Edits to a minibinder against a putative 3-methyladenine DNA glycosylase

The target, a putative 3-methyladenine DNA glycosylase from the Terrabacteria group: MRLGRDFYTTTAYTLAQNLLGKVLCIIRNGKLERYRIIETEAYGGSVDKASHAYNYLRTNRNDAMYLIGGHLYVYFIYGMYYMLNISASVEENPEAVLIRALEPLQDIPPRSETNGPGKLCRKLGIDRSFNKLDLVTSDVMYIEDDGYQVKDIVQTKRINIDYAEEDKDRLWRFYIKDNPHVSRK

The starting binder, 71 residues long: MTKEEAKKIAERYLDLDVLDDLTEEQKKELKERGLIRTADIVKELGITDIDSVLDVYNEQGKELVNEILSR

The predicted pose of the binder on its target:
């Protein structure tokens, strides 16, 4: 069942956990591809020193974070890679969740191209054109609940945020325990 | 803006795990040199807006990745 607006309007902390085990669906070349979300990070918006929106910073680049929960925020780094985020909470509260890894559901290859945040965007063909896409209403990308039950979640620190002072130690990275597609343990 | 301010802006866009083609030592080099080059250029050109700092950072990152992989 496709997830509605209410699913996304929680805090990023809650949304990051609730997204685990949900199925990201994307239509590519007329074909439906399905991926289980297995690793996420929460970014607490204006109060989070790791967030692009810390202290209500708002630029043309990150303004998607300020949309009501359920919109994509896609940004570009190193001139080479896209990073996929989902806005959380209410409009003008710039909390968001980074999707770090996916498990493919349509032919399960060994160690695949979705065990990392840049890799998954490359595999799925996600680029800047997906920025601000509404997961609740889009015909090309959405998230659904297939009834999968997550048994064990590992909660740990976020990756590559040493600059975030005391916020680097918040346990705001979540992944499905023992899933081989996790980007980093 | 100051070099320190430019570095702080660019650091928020770090995720070295996307750089599968680099060793851990090369990733450390990219981070350090990318931040320094960005700060120097931002200061030299008098750049004051965040989106322009990030454009410099992205351009320098791409150049450094190509340099490191060409060795």
């Amino acid at each position: 069942m496709r997830l509605g607006r209410d699913f996304y309007t929680t805090t990023a902390y809650t949304l990051a956990q609730n997204l685990l085990g949900k199925v990201l669906c994307i239509i590519r070349n007329g074909k439906l591809e399905r991926y289980r979300i297995i690793e996420t990070e929460a970014y607490g918006g204006s109060v989070d020193k790791a967030s692009h929106a810390y202290n209500y910073l708002r630029t043309n680049r990150n303004d998607a974070m300020y949309l009501i929960g359920g919109h994509l925020y896609v940004y570009f780094i190193y001139g080479m890679y896209y990073m996929l985020n989902i806005s959380a909470s209410v409009e003008e509260n710039p909390e968001a969740v980074l999707i770090r890894a996916l498990e493919p559901l349509q032919d399960i290859p060994p160690r695949s191209e979705t065990n990392g945040p840049g890799k998954l965007c490359r595999k799925l063909g996600i680029d800047r054109s997906f920025n601000k896409l509404d997961l609740v209403t889009s015909d090309v990308m959405y998230i659904e609940d297939d009834g999968y039950q997550v048994k064990d979640i590992v909660q740990t620190k976020r990756i590559n945020i040493d600059y975030a002072e005391e916020d680097k130690d918040r346990l705001w990275r979540f992944y499905i325990k023992d899933n081989p597609h996790v980007s980093r343990k | 803006m100051t070099k320190e301010e430019a570095k702080k802006i660019a650091e928020r866009y770090l995720d070295l795990d996307v750089l599968d083609d680099l060793t851990e030592e090369q990733k450390k080099e990219l981070k350090e040199r990318g931040l320094i080059r960005t700060a120097d250029i931002v200061k030299e050109l008098g750049i004051t807006d965040i989106d322009s700092v990030l454009d410099v950072y992205n351009e320098q990152g791409k150049e450094l990745v190509n340099e490191i992989l060409s060795r």

The site on the target centres on a largely aromatic patch of Tyr75, Ile77, Tyr78, Tyr81 and Met83. Around it lie His52, Tyr163 and the positively charged Arg61, Arg100, Lys119 and Arg184. The binder meets this surface with three helices and the loop after helix 1. All structures and binding outcomes here are computed, not measured. Each round edits the incumbent, the best design so far, and edits carry forward only if the variant replaces it.

Round 1 makes Leu30Arg in helix 2, where the leucine rests against target Tyr78. The variant scores far below the incumbent, and no reliable binding pose emerges. A long, charged side chain is probably a poor substitute for a compact hydrophobic one beside this ring.

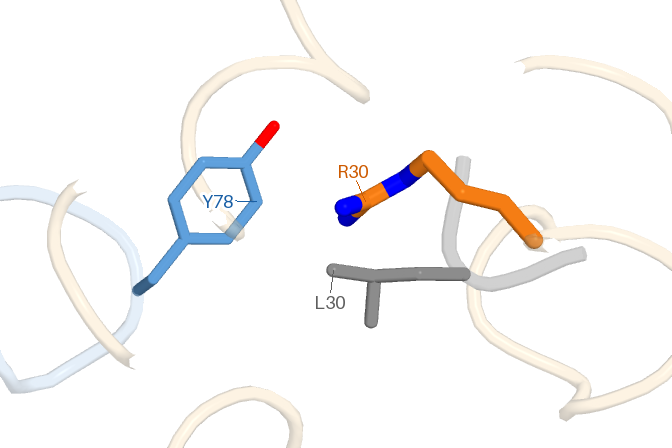
Leu30Arg laid onto the earlier pose near target Tyr78, with the old side chain gray, the new one orange and the target blue. The close-ups each come from a single predicted structure, whose polar contacts are dashed; the description keeps to bonds found in a majority of the models.

Round 2 tests Asp17Glu in the loop, where the aspartate forms salt bridges with target Arg100 and Arg184. Predicted binding is greatly reduced, and the binder's placement becomes uncertain. Since the charge is unchanged, the likely cause is reach: an extra methylene may put the carboxylate out of register with its partners.

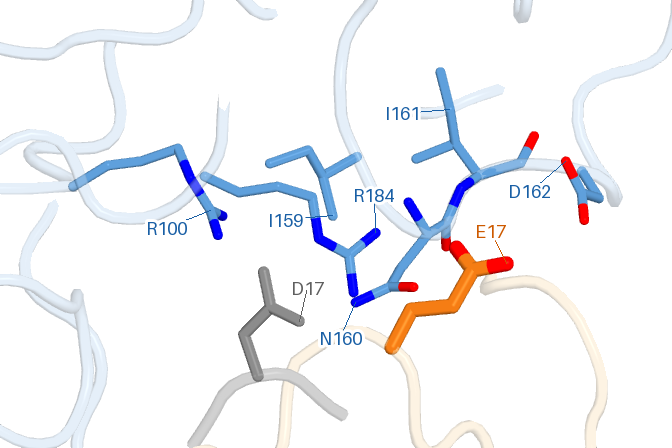
Asp17Glu overlaid on the earlier pose, with target Arg100, Ile159, Asn160 and Arg184.

Round 3 combines Arg12Val in helix 1 with Lys62Val in helix 3. Arg12 lies against target Tyr54 and Tyr163 and hydrogen-bonds to His52 through its backbone, while Lys62 only grazes target Tyr78 and Gly79. The pair scores below the incumbent, without a dependable pose. Valine may be too short to reach the tyrosines and tends to suit helices poorly, but the two edits cannot be judged separately.

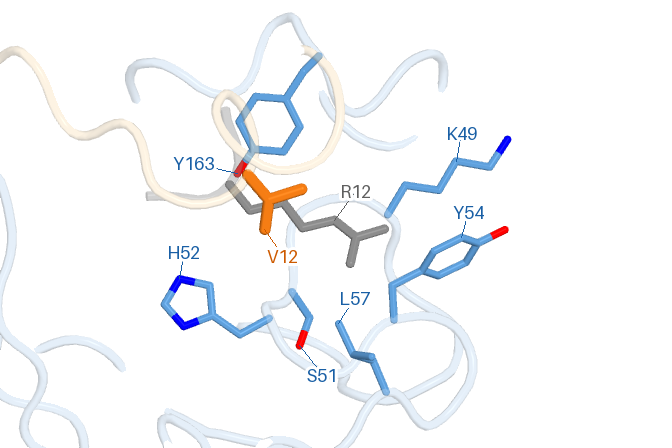
Arg12Val with target His52, Tyr54 and Tyr163.

Round 4 makes Glu11Ile in helix 1, where the glutamate leans on target Tyr163. The modelled interaction gets much weaker, and no clear pose remains. That modest contact hardly explains so large an effect, though a side chain branched next to the backbone may disturb the end of the helix.

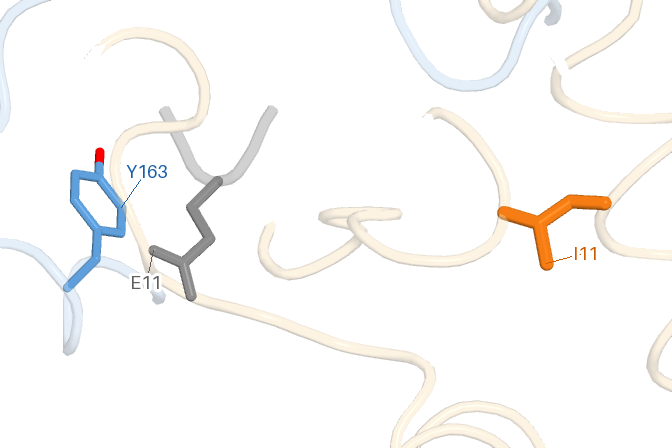
Glu11Ile superimposed on the earlier pose, beside target Tyr163.

Round 5 tries Leu14Met, at a loop position that only brushes target Tyr78 and Asn160. Predicted binding is improved, and the variant becomes the incumbent. Methionine touches the same residues just as lightly, and binder Val18 loses contact with target Pro117, so the contacts do not explain the gain.

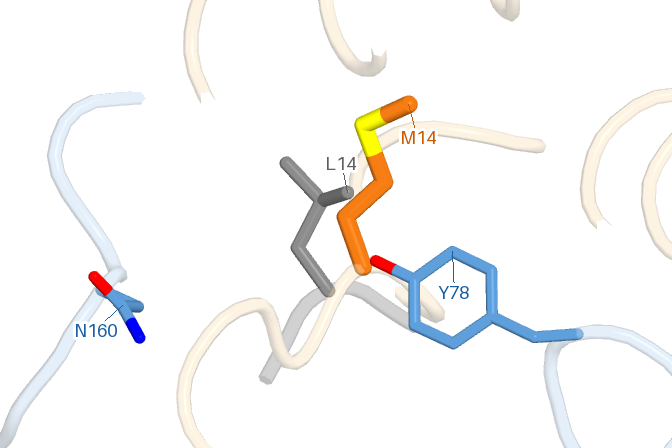
Leu14Met with target Tyr78 and Asn160.

Round 6 pairs Glu11Met with Asn58Gln. Glu11 touches target Tyr163, while Asn58, in helix 3, sits against target Ile77 and hydrogen-bonds to the backbone of Phe76 and Tyr78. The result scores below the incumbent. Met11 keeps the Tyr163 contact, and Gln58 engages Phe76 but lets go of Ile77 and Tyr78. Binder Asp15 and Val18 also lose contact with Tyr78, though Met14 gains it. The longer amide may fit this stretch of backbone less well, but either edit could be responsible.

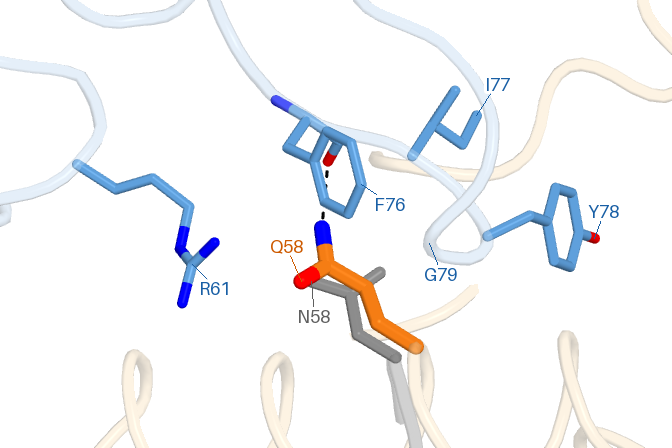
Asn58Gln with target Phe76, Ile77, Tyr78 and Gly79.

Round 7 makes Asp51Tyr in helix 3. The aspartate hydrogen-bonds to target Asn60 and holds Arg61 through a salt bridge and a backbone hydrogen bond. Predicted binding is sharply reduced, and the binder cannot be placed with confidence. A bulky, neutral ring presumably cannot replace a small carboxylate against this polar target loop.

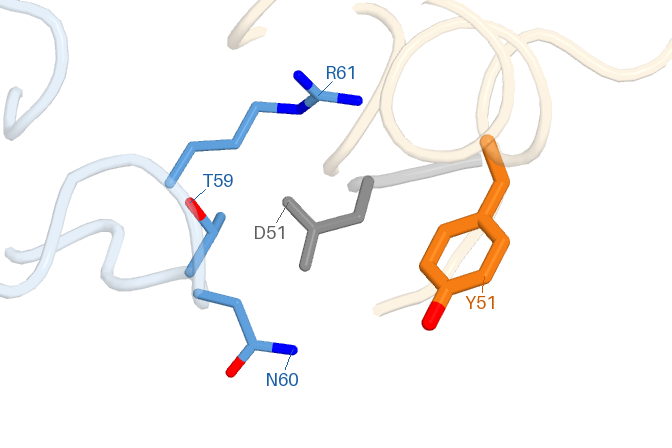
Asp51Tyr laid onto the earlier pose, with target Thr59, Asn60 and Arg61.

Round 8 introduces Tyr13Asp and Tyr57Glu. Tyr13, in helix 1, nestles among target His52, Tyr75 and Ile77, and Tyr57, in helix 3, lies against target Tyr78. The variant scores far below the incumbent and has no settled pose. Replacing both rings with acids probably removes packing and puts charge against nonpolar surface, though each edit's share is unknown.

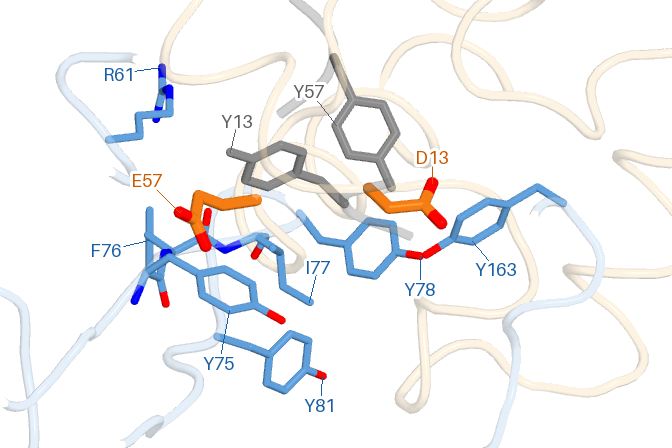
Tyr13Asp and Tyr57Glu overlaid on the earlier pose, with target Arg61, Tyr75, Ile77 and Tyr78.

Round 9 tests Asp17Thr. In the incumbent, this loop aspartate pairs with target Arg100 and Arg184 and also touches Ile159. The modelled interaction gets far weaker, leaving the pose unresolved. Threonine is short but uncharged, so together with round 2 this suggests that the position needs both the charge and the length of aspartate.

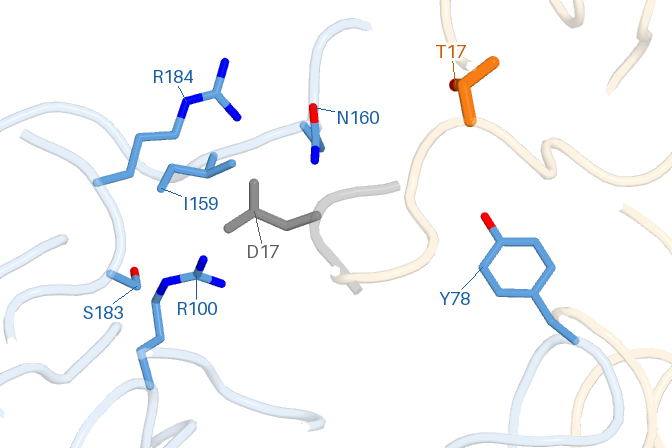
Asp17Thr superimposed on the earlier pose, with target Arg100, Ile159, Asn160 and Arg184.

Round 10 makes Ile50Ala and Leu69Arg, at opposite ends of helix 3. Ile50 contacts target Leu57 and Thr59, while Leu69 has no consistent partner. The variant scores above the incumbent, and both edits carry forward. Ala50 keeps only the Leu57 contact, neighbouring Asp51 settles against Thr59, and Arg69 hydrogen-bonds to target Tyr81. The new bond, the smaller side chain at position 50, or both may account for the gain.

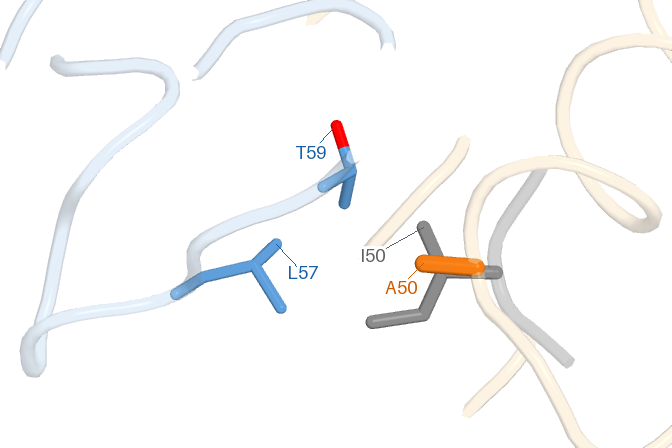
Ile50Ala with target Leu57 and Thr59.

Round 11 combines Val18Tyr in the loop with Asp55Ile in helix 3. Val18 is tucked among target Ile77, Tyr78, Tyr81 and Met83, and Asp55 forms a salt bridge with target Arg61. Predicted binding is greatly reduced, with no trustworthy pose. Tyrosine may overfill the hydrophobic hollow, and isoleucine cannot pair with arginine; either could be enough.

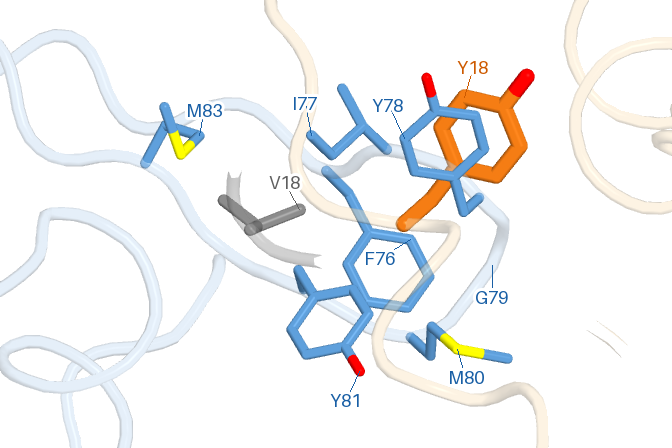
Val18Tyr laid onto the earlier pose, among target Ile77, Tyr78, Tyr81 and Met83.

Round 12 tries Tyr13Val with Ala50Glu. Tyr13 now hydrogen-bonds to target His52 and Tyr73 and lies against His52, Arg61, Tyr75 and Ile77, while Ala50 touches target Leu57. The pair scores far below the incumbent, and its bound position is unclear. Valine probably leaves much of the ring's space empty, although a new charge beside Leu57 may also contribute.

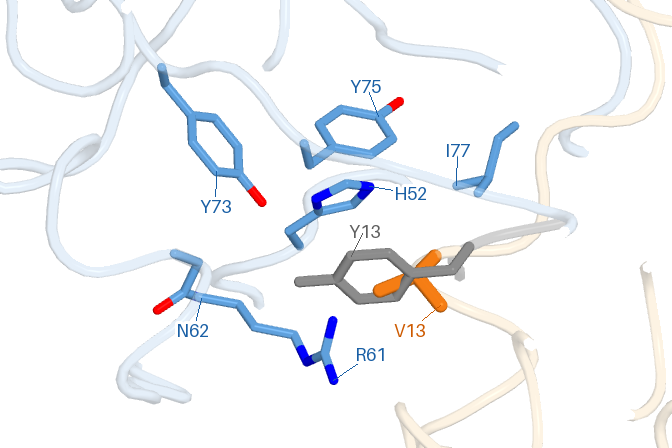
Tyr13Val with target His52, Arg61, Tyr73, Tyr75 and Ile77.

Round 13 makes Tyr13Phe alone, removing the hydroxyl from the residue that bonds to target His52 and Tyr73. Predicted binding is essentially unchanged, and the incumbent keeps its tyrosine. Phe13 loses those hydrogen bonds but stays against His52 and Arg61, while binder Tyr57 and Lys62 pick up contacts with target Tyr78. The ring seems to matter more than the hydroxyl, though the shifts elsewhere may offset a loss.

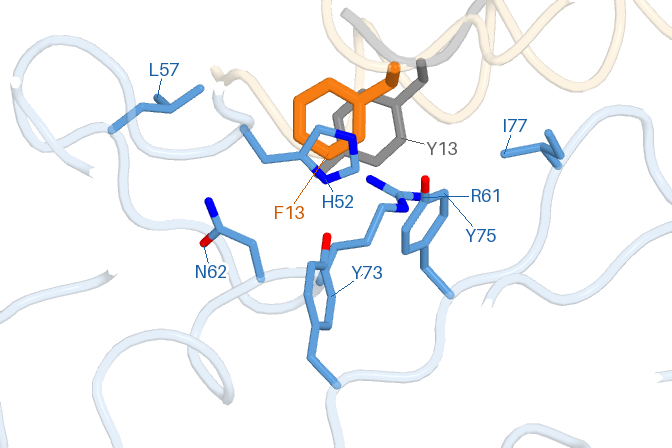
Tyr13Phe with target His52, Arg61, Tyr73, Tyr75 and Ile77.

Round 14 tests Arg69Glu, reversing the charge of the helix 3 residue that hydrogen-bonds to target Tyr81. The modelled interaction gets much weaker. Glu69 finds no lasting partner, and contacts along the binder's loop rearrange. Arginine's reach and ability to donate hydrogen bonds probably suit Tyr81, and another acid may be unfavorable on an already acidic binder.

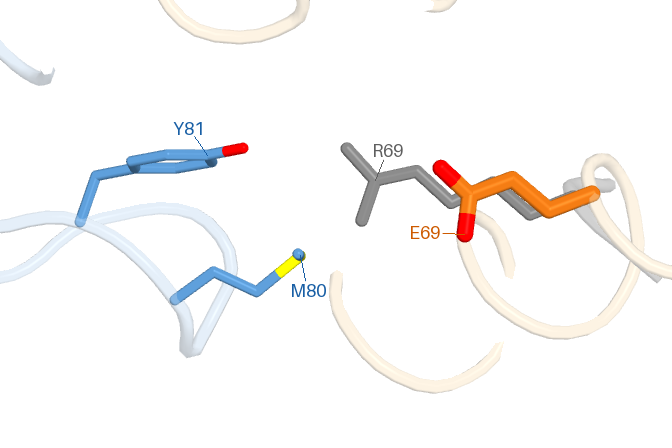
Arg69Glu with target Met80 and Tyr81.

Round 15 pairs Tyr13Ile with Leu54Lys. Tyr13 sits among target His52, Arg61, Tyr73, Tyr75 and Ile77, and Leu54, in helix 3, rests on Arg61. The variant scores far below the incumbent. Ile13 reaches only His52 and Ile77, and Lys54 merely skims target Leu57, Thr59 and Arg61. Binder Lys27 also ends up near the like-charged target Arg184. Loss of the ring and a positive charge beside Arg61 are both plausible causes.

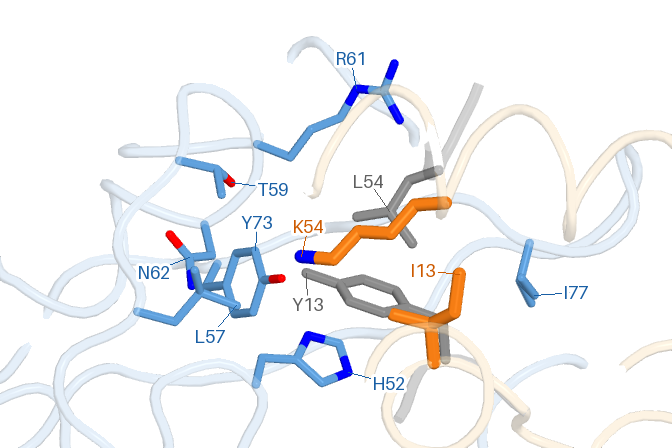
Tyr13Ile and Leu54Lys with target His52, Leu57, Thr59, Arg61 and Ile77.

Round 16 makes Leu19Ser in the loop, where the leucine lies against target Tyr78 and Tyr81. Predicted binding is heavily reduced. Ser19 makes no stable contact, and binder Asp15 and Val18 both lose touch with target Ile77. A small polar side chain probably cannot cover the tyrosine rings or hold this part of the loop in place.

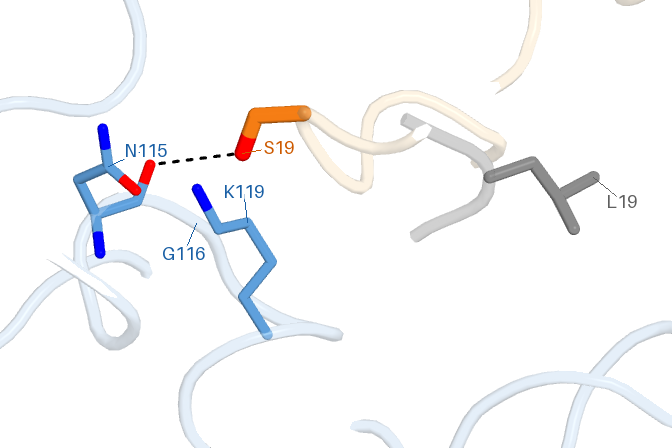
Leu19Ser with the old binder laid onto the new pose, near target Asn115, Gly116 and Lys119.

Round 17 tries Leu16Trp, at a loop position in only faint contact with target Tyr78 and Asn160. It scores below the incumbent. Tryptophan presses against both residues, while binder Asp15 trades target Tyr75 and Ile77 for Tyr78, Arg100 and Asn160. The contacts give no clear reason for the drop, though the large ring may strain the loop.

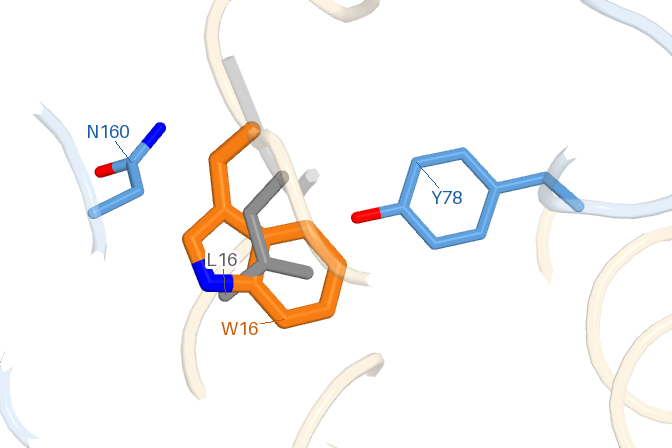
Leu16Trp with target Tyr78 and Asn160.

Round 18 makes Gly34Leu in helix 2, where the glycine has no regular contact with the target. The modelled interaction gets much stronger, and the variant becomes the incumbent. Leu34 lies against target Tyr78, which also gains packing from binder Met14 and a backbone hydrogen bond from Asp15. The salt bridge to target Arg100 passes from Asp17 to Asp15. Leucine likely extends the hydrophobic cover around Tyr78, and replacing a flexible glycine may also steady the helix.

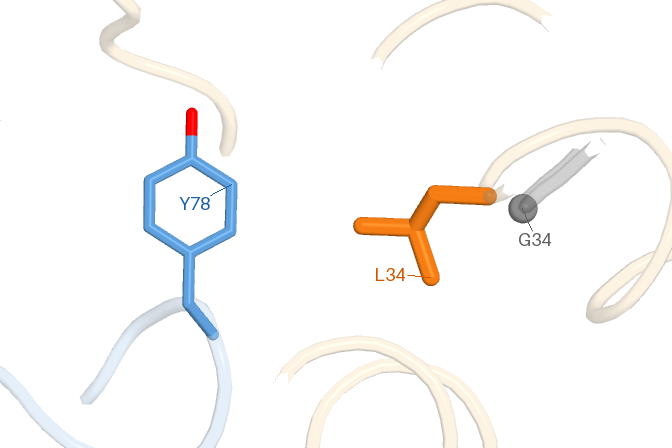
Gly34Leu with target Tyr78.

The best design overall carries Leu14Met, Gly34Leu, Ile50Ala and Leu69Arg, and scores far above the start: MTKEEAKKIAERYMDLDVLDDLTEEQKKELKERLLIRTADIVKELGITDADSVLDVYNEQGKELVNEIRSR

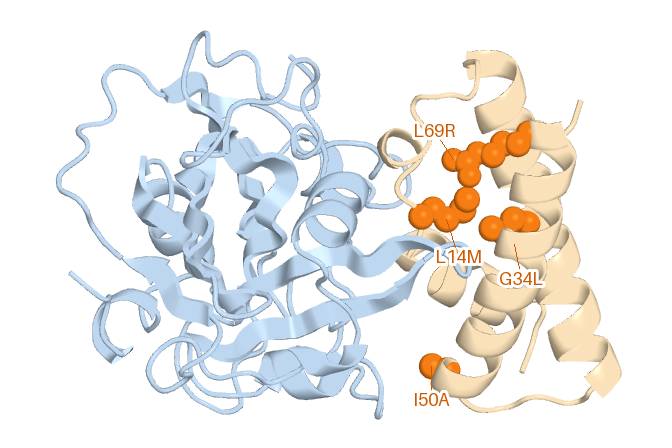
The whole final complex, with the target pale blue, the binder pale orange and the side chains that differ from the start as orange spheres.

The predictions favor a binder that surrounds target Tyr78 and Tyr81 with hydrophobic side chains. Leucines at binder positions 19, 30 and 34 each have the support of a single edit, as does methionine at 14, and Val18, Tyr57 and Val65 complete the cover. Position 13 appears to want an aromatic ring near target His52, with tyrosine and phenylalanine about equal. At 69, arginine reaching to Tyr81 is strongly preferred over glutamate.

Around that core, the predictions favor acids facing the target's positive charges, most clearly aspartate at 17 for Arg184 and at 51 for Arg61. Binder Asp15, Asp20 and Asp55 add further salt bridges. Arg12, Val18, Leu54, Asp55, Tyr57 and Asn58 look worth keeping, though the evidence comes only from paired edits. The changes to avoid are polar or charged replacements for the leucines beside Tyr78, a longer or neutral residue at 17, bulky rings at 16 or 51, and isoleucine in place of Glu11.